# A nanobody against a Capnocytophaga antitoxin

The target is a ribbon-helix-helix domain protein from Capnocytophaga, the antitoxin component of a toxin-antitoxin system.

Target sequence: MLLEEEFEKALSLKEEPKSSLLMIDLVLLARSENISDKEIKATLRHLFVKYYEEGNNNNGESRDKADKIADLLDAIEYDRV

Starting nanobody, numbered sequentially along the chain: EVQLVESGGGLVQPGGSLRLSCAASGRTSNVRLMGWYRQAPGKGRELVAGITARGGHTGYADSVKGRFTISRDNAKNTLYLQMNSLRPEDTAVYYCAFATSLSGLLTSGGLTYWGQGTLVTVSS

Predicted starting complex, target first:
């Protein structure tokens, strides 16, 4: 599974809660394929940096993506997902 | 096959509350996502609340966050939507949907089962 590509597809869906639920389900699917939480978080951190840097000024779409990724990372870290 | 029957709709004044129920029967073991959609007259269906089958993780449309709560009772195989602080713009037919994980997740990429809908009218 190309996990980064799947997260990018989910992030491109702007309609909530579809995008956020799909992101969560991708974490669950990755785990069922024996991808570690360490690898999942590393992938999400890479995407976070990308969108955070794009969103620093006037790119609200990239800011929204960065925010969704940060929320998911926090949820994984504190066992809410 | 999965069969879904919604109930709990009705007429309520603004600021009121309703609880919708969705009784599921049949084989639900492959269901990954469950949710409540709504369709107002002349508009498309929108997902207002969803919950993952594993772990019970919830998501809400911005228009209903803080007012609507999705939950489920696995023993009764029933999905709920608690709707509080109802507004006229919440007026719609509400549909329960159960989706599998076979090829995709939400309505666009997998098998989705739908109920027949329950009407919610919010009016003074």
């Amino acid at each position: 599974m190309l996990l980064e590509e799947e997260f990018e597809k989910a992030l491109s869906l702007k309609e909530e809660p579809k995008s956020s639920l799909l992101m969560i389900d991708l974490v669950l699917l990755a785990r069922s394929e024996n991808i570690s939480d360490k690898e999942i978080k590393a992938t999400l951190r890479h995407l976070f940096v990308k969108y955070y840097e794009e969103g620093n000024n006037n790119n609200g779409e990239s800011r929204d993506k960065a925010d969704k990724i940060a929320d998911l990372l926090d949820a994984i870290e504190y066992d809410r997902v | 096959e999965v069969q879904l029957v919604e109930s709990g709709g009705g007429l309520v004044q603004p600021g009121g509350s309703l609880r919708l129920s969705c009784a599921a029967s049949g084989r639900t073991s492959n269901v990954r996502l469950m949710g409540w959609y709504r369709q107002a007259p002349g508009k498309g269906r929108e997902l207002v609340a969803g919950i993952t089958a594993r772990g019970g993780h919830t998501g809400y449309a911005d228009s209903v966050k803080g007012r609507f709560t999705i939950s489920r009772d696995n023993a009764k195989n029933t999905l709920y939507l608690q709707m509080n602080s109802l507004r006229p713009e919440d007026t719609a037919v509400y549909y329960c949907a159960f989706a599998t994980s076979l090829s995709g997740l939400l309505t666009s990429g997998g098998l989705t089962y739908w109920g027949q809908g329950t009407l919610v009218t919010v009016s003074s």

All structures, and the effect of every sequence change, are computed rather than measured.

## CDR1, CDR2 and their surroundings

What is the verdict on H57Y/G59R in the starting nanobody: a help, a hindrance, or neither for predicted binding?

Prediction: A hindrance. In CDR2, H57 rests against the target's I24 and V81, while G59 grazes its P17 and L21. The mutant has no reliable pose. Arginine may crowd a spot where glycine needs almost no room, but the two mutations cannot be judged separately. The starting sequence remains the template, the best design so far and the one each new design is built on.

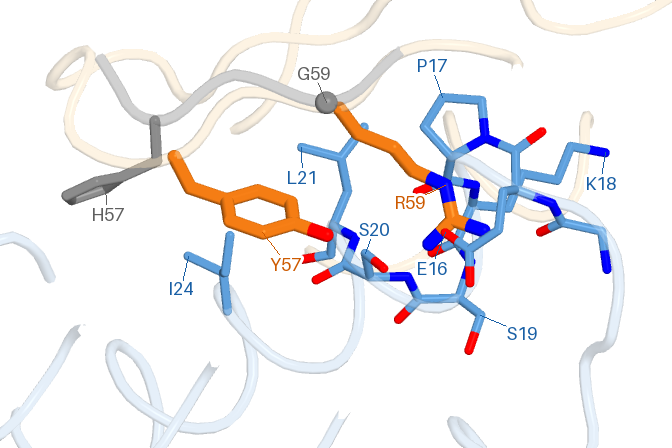
H57Y/G59R near target P17, L21 and I24, with old side chains in gray, new ones in orange and target residues in blue. Dashes in these pictures mark polar contacts in a single prediction; the text goes by what most predictions agree on, which may be fewer bonds.

Judge the R32K design: does predicted binding drop?

Prediction: Yes, it drops sharply. The binder's R32, in CDR1, forms a salt bridge with target D25, and with lysine the model cannot place the binder confidently. Since the charge is preserved, the site probably needs arginine's reach or its flat guanidinium group, which can offer a carboxylate paired hydrogen bonds. R32 stays.

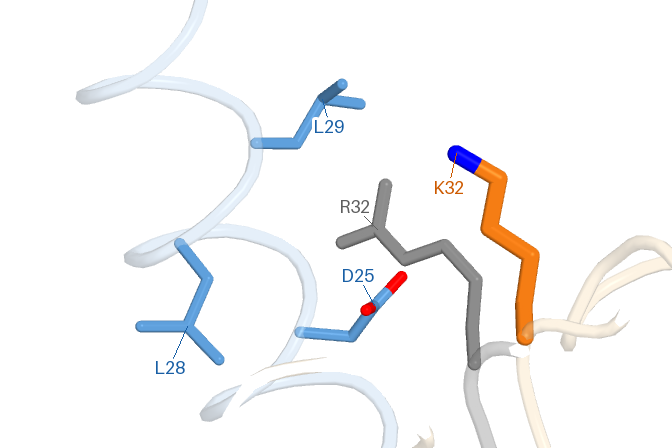
R32K with target D25, L28 and L29.

Is modelled binding lower or higher after R32S/G59L/L106A?

Prediction: Much lower, with no dependable pose. Serine cannot make the salt bridge to target D25, leucine adds bulk beside target P17 and L21, and alanine shortens the CDR3 side chain that lay against target K18. Losing R32 could be enough, given the lysine result, but the other mutations may contribute. The template is unchanged.

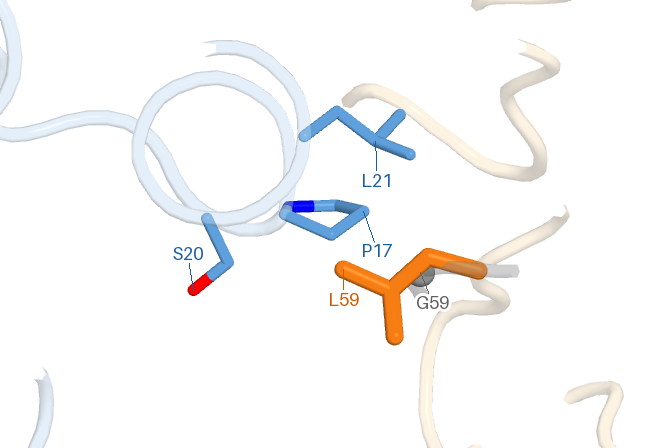
G59L with target P17, S20 and L21.

Assume H57D/L105Y were introduced. Is binding predicted to drop?

Prediction: Yes, steeply, and no convincing complex forms. Aspartate puts a negative charge where histidine met the target's nonpolar I24 and V81, a plausible cost. L105, in CDR3, has no stable contact in the template, though that does not prove tyrosine harmless there. Neither mutation is kept.

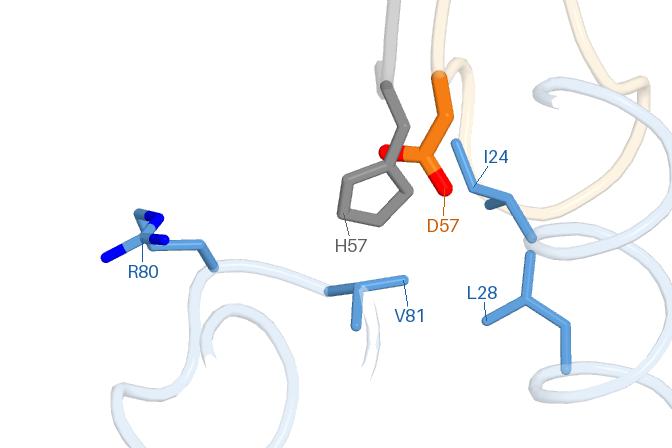
H57D with target I24, L28, R80 and V81.

Is the G50W/L106Q design expected to gain or lose affinity?

Prediction: Likely to lose a great deal. G50, in CDR2, only brushes target L21, and tryptophan may not fit in so small a space. Glutamine also makes position 106 polar where leucine leaned on target K18. The model finds no trustworthy arrangement and either mutation could be responsible, so the template stands.

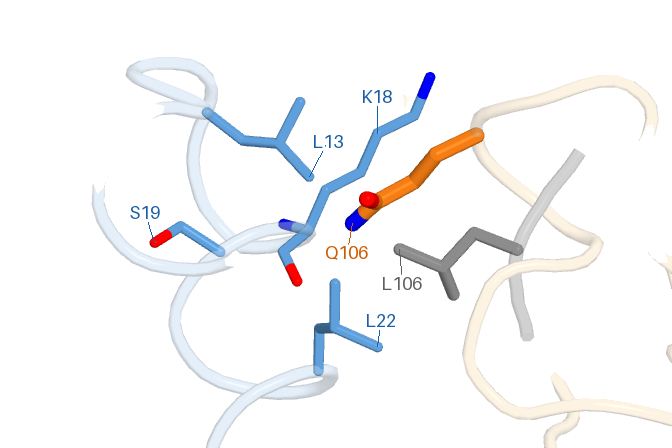
L106Q with target L13, K18, S19 and L22.

## The CDR3 side of the interface

Does T107L improve the modelled fit to the target?

Prediction: Yes, predicted binding improves. Neither threonine nor leucine at this CDR3 position holds a steady contact with the target. The gain appears elsewhere, as the binder's R32 now lies against target L29. Leucine may change how the loop settles, but its own contacts do not explain the result. This design becomes the template.

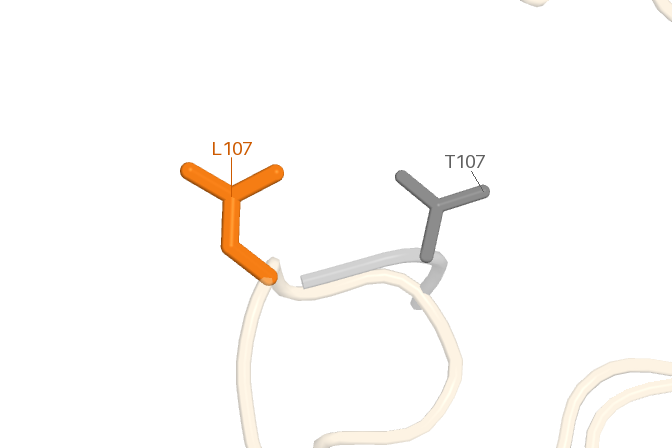
T107L, with no target residue near enough to be drawn.

Is T58I/L106W a help, a hindrance, or neither for predicted binding?

Prediction: A hindrance. Position 58, in CDR2, skims target L21 as either threonine or isoleucine. L106, which in this template sits against target L22, gives way to a tryptophan that meets target L26 instead. The large ring seems to trade one hydrophobic contact for another, and the loss could come from either mutation. Both are dropped.

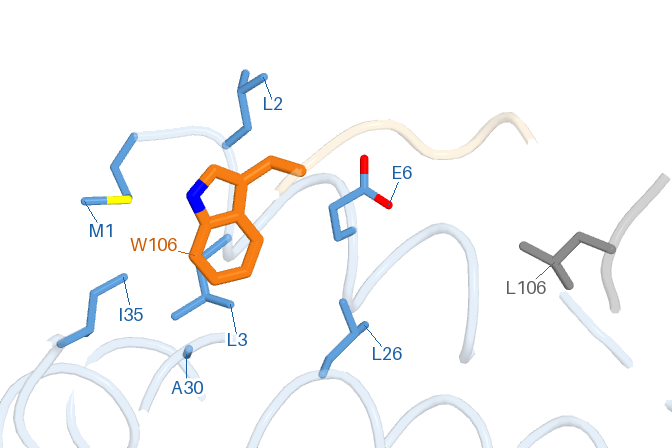
L106W with target L2, L3, E6, L26 and A30.

Judge the L102I design: does predicted binding drop?

Prediction: No, it holds about steady. L102, in CDR3, nestles against target L22, D25, L26 and L29, whereas isoleucine keeps no lasting contact. The contacts do not explain why this costs so little, but the result suggests that L102's packing is dispensable. With nothing gained, the template keeps leucine.

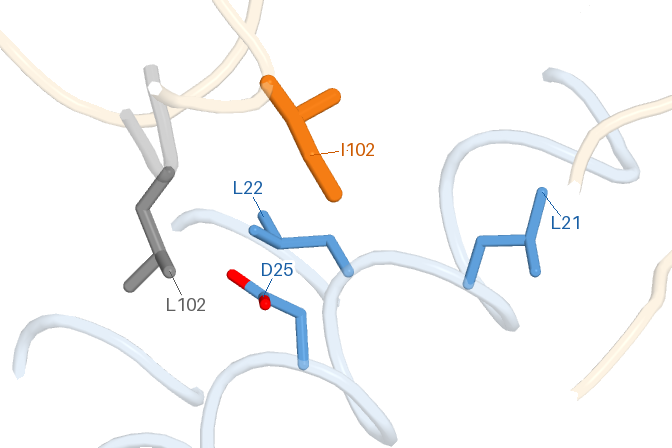
L102I with target L21, L22 and D25.

## Around the target's D25 and L28

Is modelled binding lower or higher after L33R/R54F?

Prediction: Far lower, and the pose becomes uncertain. The binder's L33, in CDR1, lightly touches target L21, L22 and D25, and its R54, in CDR2, just reaches target L28 and S32. Arginine at 33 might seem a partner for D25, but it also brings charge up to the target's leucines, while phenylalanine removes a flexible, charged side chain at 54. The effects cannot be separated, and neither mutation is retained.

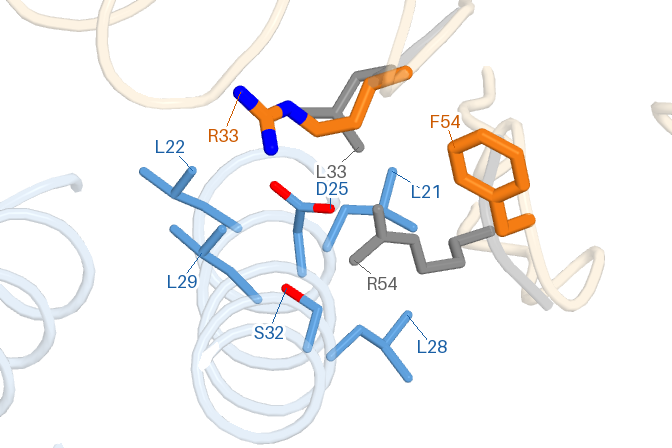
L33R/R54F with target L21, L22, D25, L28, L29 and S32.

Assume T52D/H57F were introduced. Is binding predicted to drop?

Prediction: Yes, heavily, with no well-defined complex. T52, in CDR2, sits at the edge of a hydrophobic patch formed by target L21, I24 and L28. Aspartate would be costly to bury there and could be repelled by nearby target D25. Phenylalanine looks chemically better suited to H57's partners, target I24 and V81, but it is not tested alone. The template stays as it is.

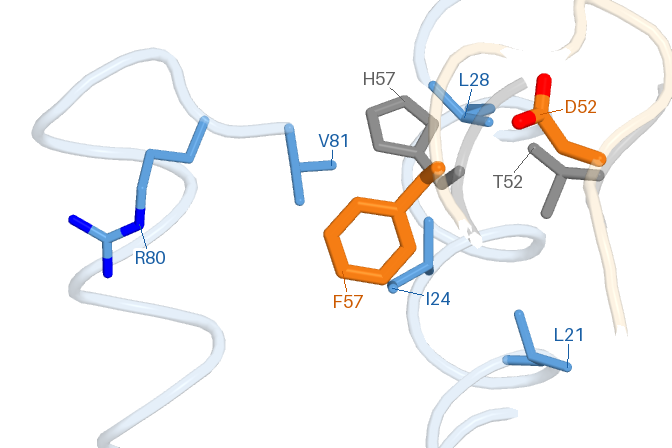
T52D/H57F with target L21, I24, L28, R80 and V81.

Is the R32S/R54L/G59Y design expected to gain or lose affinity?

Prediction: Likely to lose much of it, and no credible pose emerges. Serine gives up R32's salt bridge with target D25 and its contact with target L29. Leucine removes another positive charge near target L28, and tyrosine adds a ring beside target P17 and L21. This again fits a need for R32, without isolating it. The design is set aside.

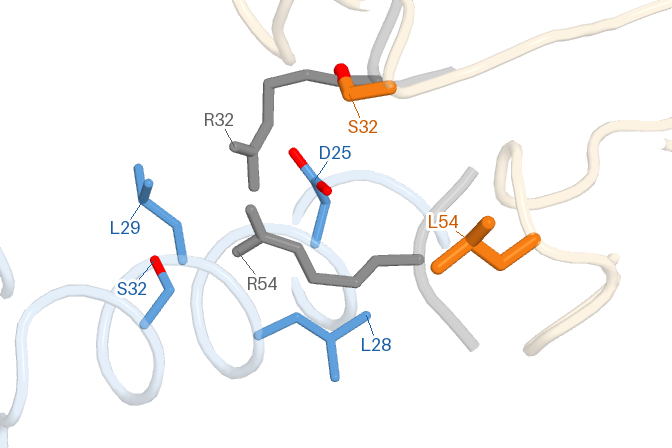
R32S/R54L with target D25, L28, L29 and S32.

## CDR2 and CDR3 along the target's helices

Does T52L/L102P/L106R improve the modelled fit to the target?

Prediction: Yes, predicted binding improves, and the binder shifts its pose. Where threonine only skirted the hydrophobic patch, L52 presses against target L21, I24 and D25, as suits a longer nonpolar side chain. In CDR3, P102 gives up leucine's contacts, and R106 leaves target L22 for a faint touch on the acidic E6. The binder's L105 now meets target L2, L29 and A30, while R32 loses target L29. L52 is an appealing explanation, but the credit belongs to the set, and all three mutations enter the template.

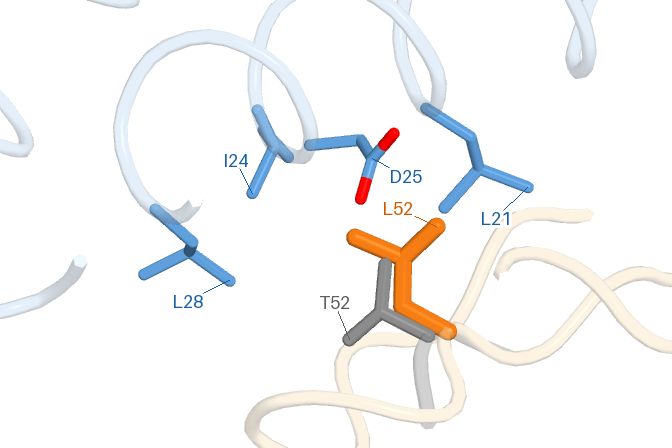
T52L with target L21, I24, D25 and L28.

What is the verdict on H57Y/L111Y: a help, a hindrance, or neither for predicted binding?

Prediction: A help. H57 in this template rests only on target I24, whereas the larger tyrosine ring spans I24, L28 and V81. Position 111, in CDR3, has no consistent target contact before or after, and L105 loses a contact with target E33. Wider hydrophobic coverage by Y57 is the likeliest reason, although it is not isolated. The earlier loss with H57Y may therefore reflect G59R or the different template. Both tyrosines are carried forward.

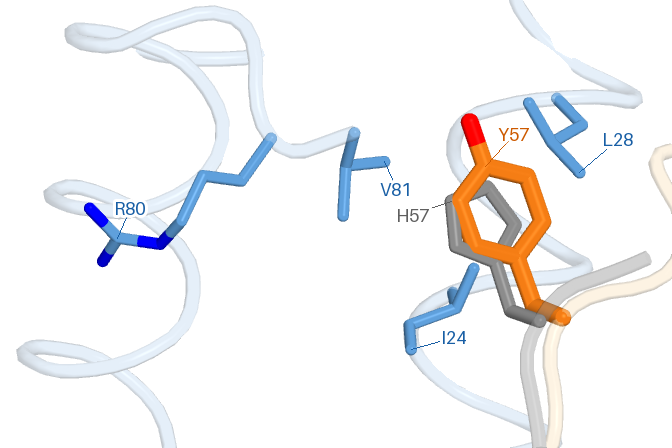
H57Y with target I24, L28, R80 and V81.

Judge the V31T/L105G design: does predicted binding drop?

Prediction: No, it climbs. Position 31, in CDR1, makes no steady contact with either side chain. Glycine surrenders L105's packing against target L2, L29 and A30 and only grazes target L26 and L29. Meanwhile, the binder's R32 settles against target L22 and D25, and R106 against target E6. A smaller, more flexible residue may let the arginines seat better, though V31T, next to R32, could also be responsible. This is the new template.

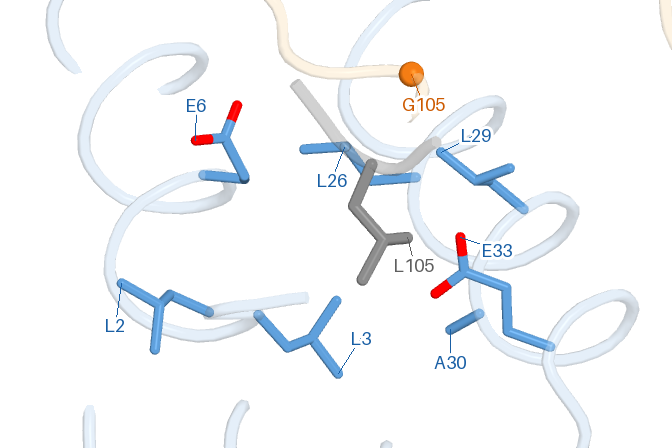
L105G with target L2, E6, L26, L29 and A30.

## CDR2 beside the target's L21

Is modelled binding lower or higher after R54L/T58V/G59N?

Prediction: Much lower, with no reliable placement of the binder. In this template, R54 forms a salt bridge with target D25 and lies along target L28 and L29. Leucine could preserve some packing but cannot pair with the acid. T58V removes a hydroxyl near target L21, and G59N adds a side chain near target P17 and L21. The lost salt bridge is a reasonable suspect among several, and the template is retained.

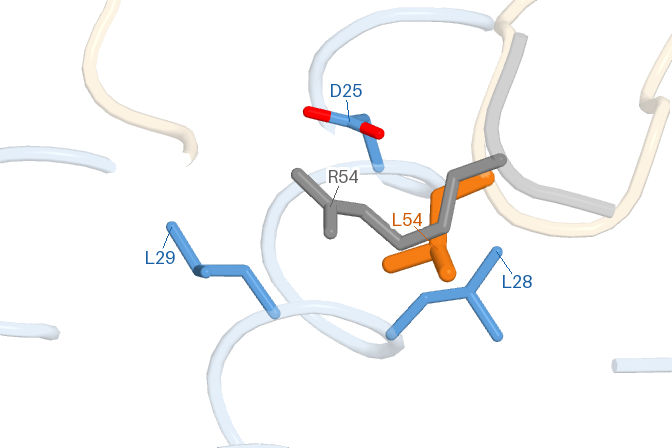
R54L with target D25, L28 and L29.

Assume T58Y were introduced. Is binding predicted to drop?

Prediction: Yes, by a wide margin. Tyrosine makes only the glancing contact with target L21 that threonine did, and the pose shifts. The ring may disturb how CDR2 sits without earning any packing in return. A position with so little contact can still matter, and T58 stays.

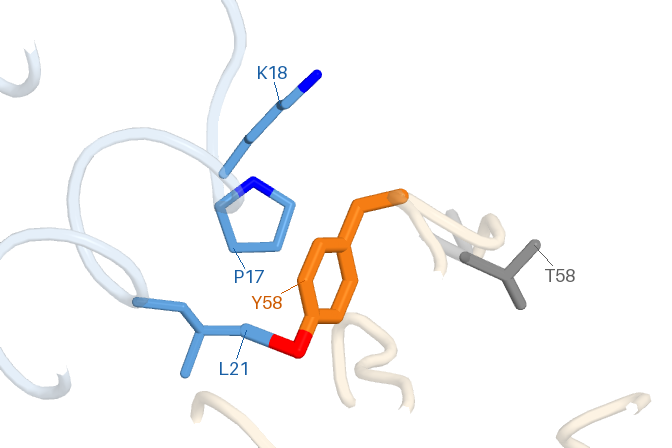
T58Y with target P17, K18 and L21.

Is the L52V/T58V design expected to gain or lose affinity?

Prediction: Likely to lose substantially. The shorter V52 keeps target L21 and D25 but no longer reaches I24, and V58 skims L21 much as threonine did. The binder's L33 gains target L21, while R106 loses target E6. Leucine's reach probably matters, but every design that replaces T58 also fares worse, so the blame may be shared. Neither valine is adopted.

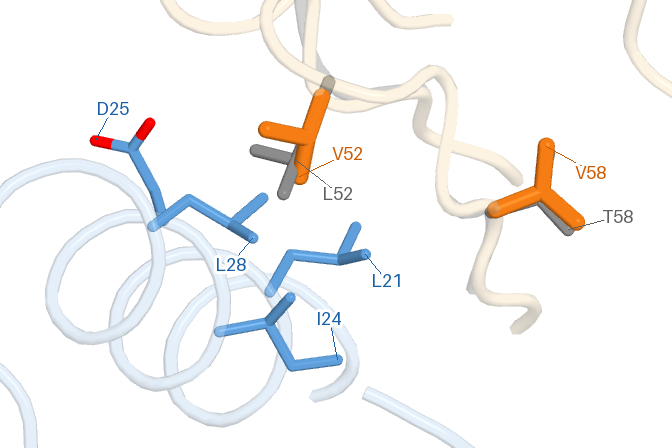
L52V/T58V with target L21, I24, D25 and L28.

## The assembled interface

The best design overall carries V31T/T52L/H57Y/L102P/L105G/L106R/T107L/L111Y. It is predicted to bind far better than the starting nanobody, and its modelled interface is confident.

Final sequence: EVQLVESGGGLVQPGGSLRLSCAASGRTSNTRLMGWYRQAPGKGRELVAGILARGGYTGYADSVKGRFTISRDNAKNTLYLQMNSLRPEDTAVYYCAFATSPSGGRLSGGYTYWGQGTLVTVSS

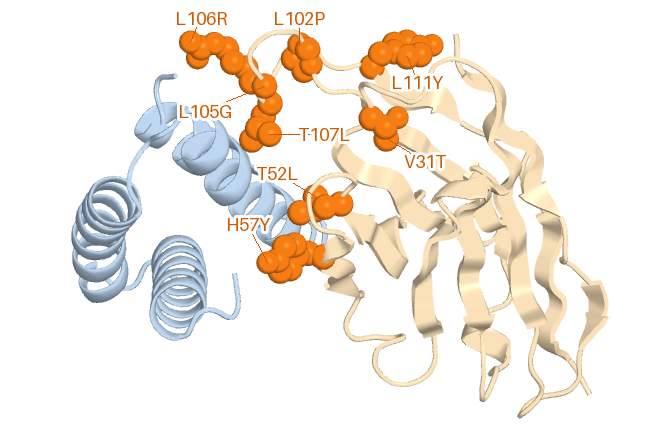
The whole final complex, with the target in pale blue, the binder in pale orange and side chains that differ from the start as orange spheres.

The predictions favor a binder that pairs with the target's D25 and covers the hydrophobic surface around it. The binder's R32 and R54 both form salt bridges to D25, with R32 also lying against target L22 and R54 against target L28 and L29. The case for arginine is clearest at 32, where even lysine falls short. Leucine at 52 and tyrosine at 57 together cover target L21, I24, L28 and V81. The binder's L33 and framework L47 rest on target K18, with L47 also meeting P17.

In CDR3, the favored design has R106 against target E6, beside a small glycine at 105. L107, which has no steady contact when first introduced, ends up making a backbone hydrogen bond to target E6 and packing against target K9, A10, L22 and L26.

The predictions argue most directly against replacing R32 or putting a large ring at 58. With less certainty, because these mutations come in combinations, they also disfavor losing R54, shortening L52, placing aspartate at 52 or 57 or arginine at 33, and adding side chains at G50 or G59.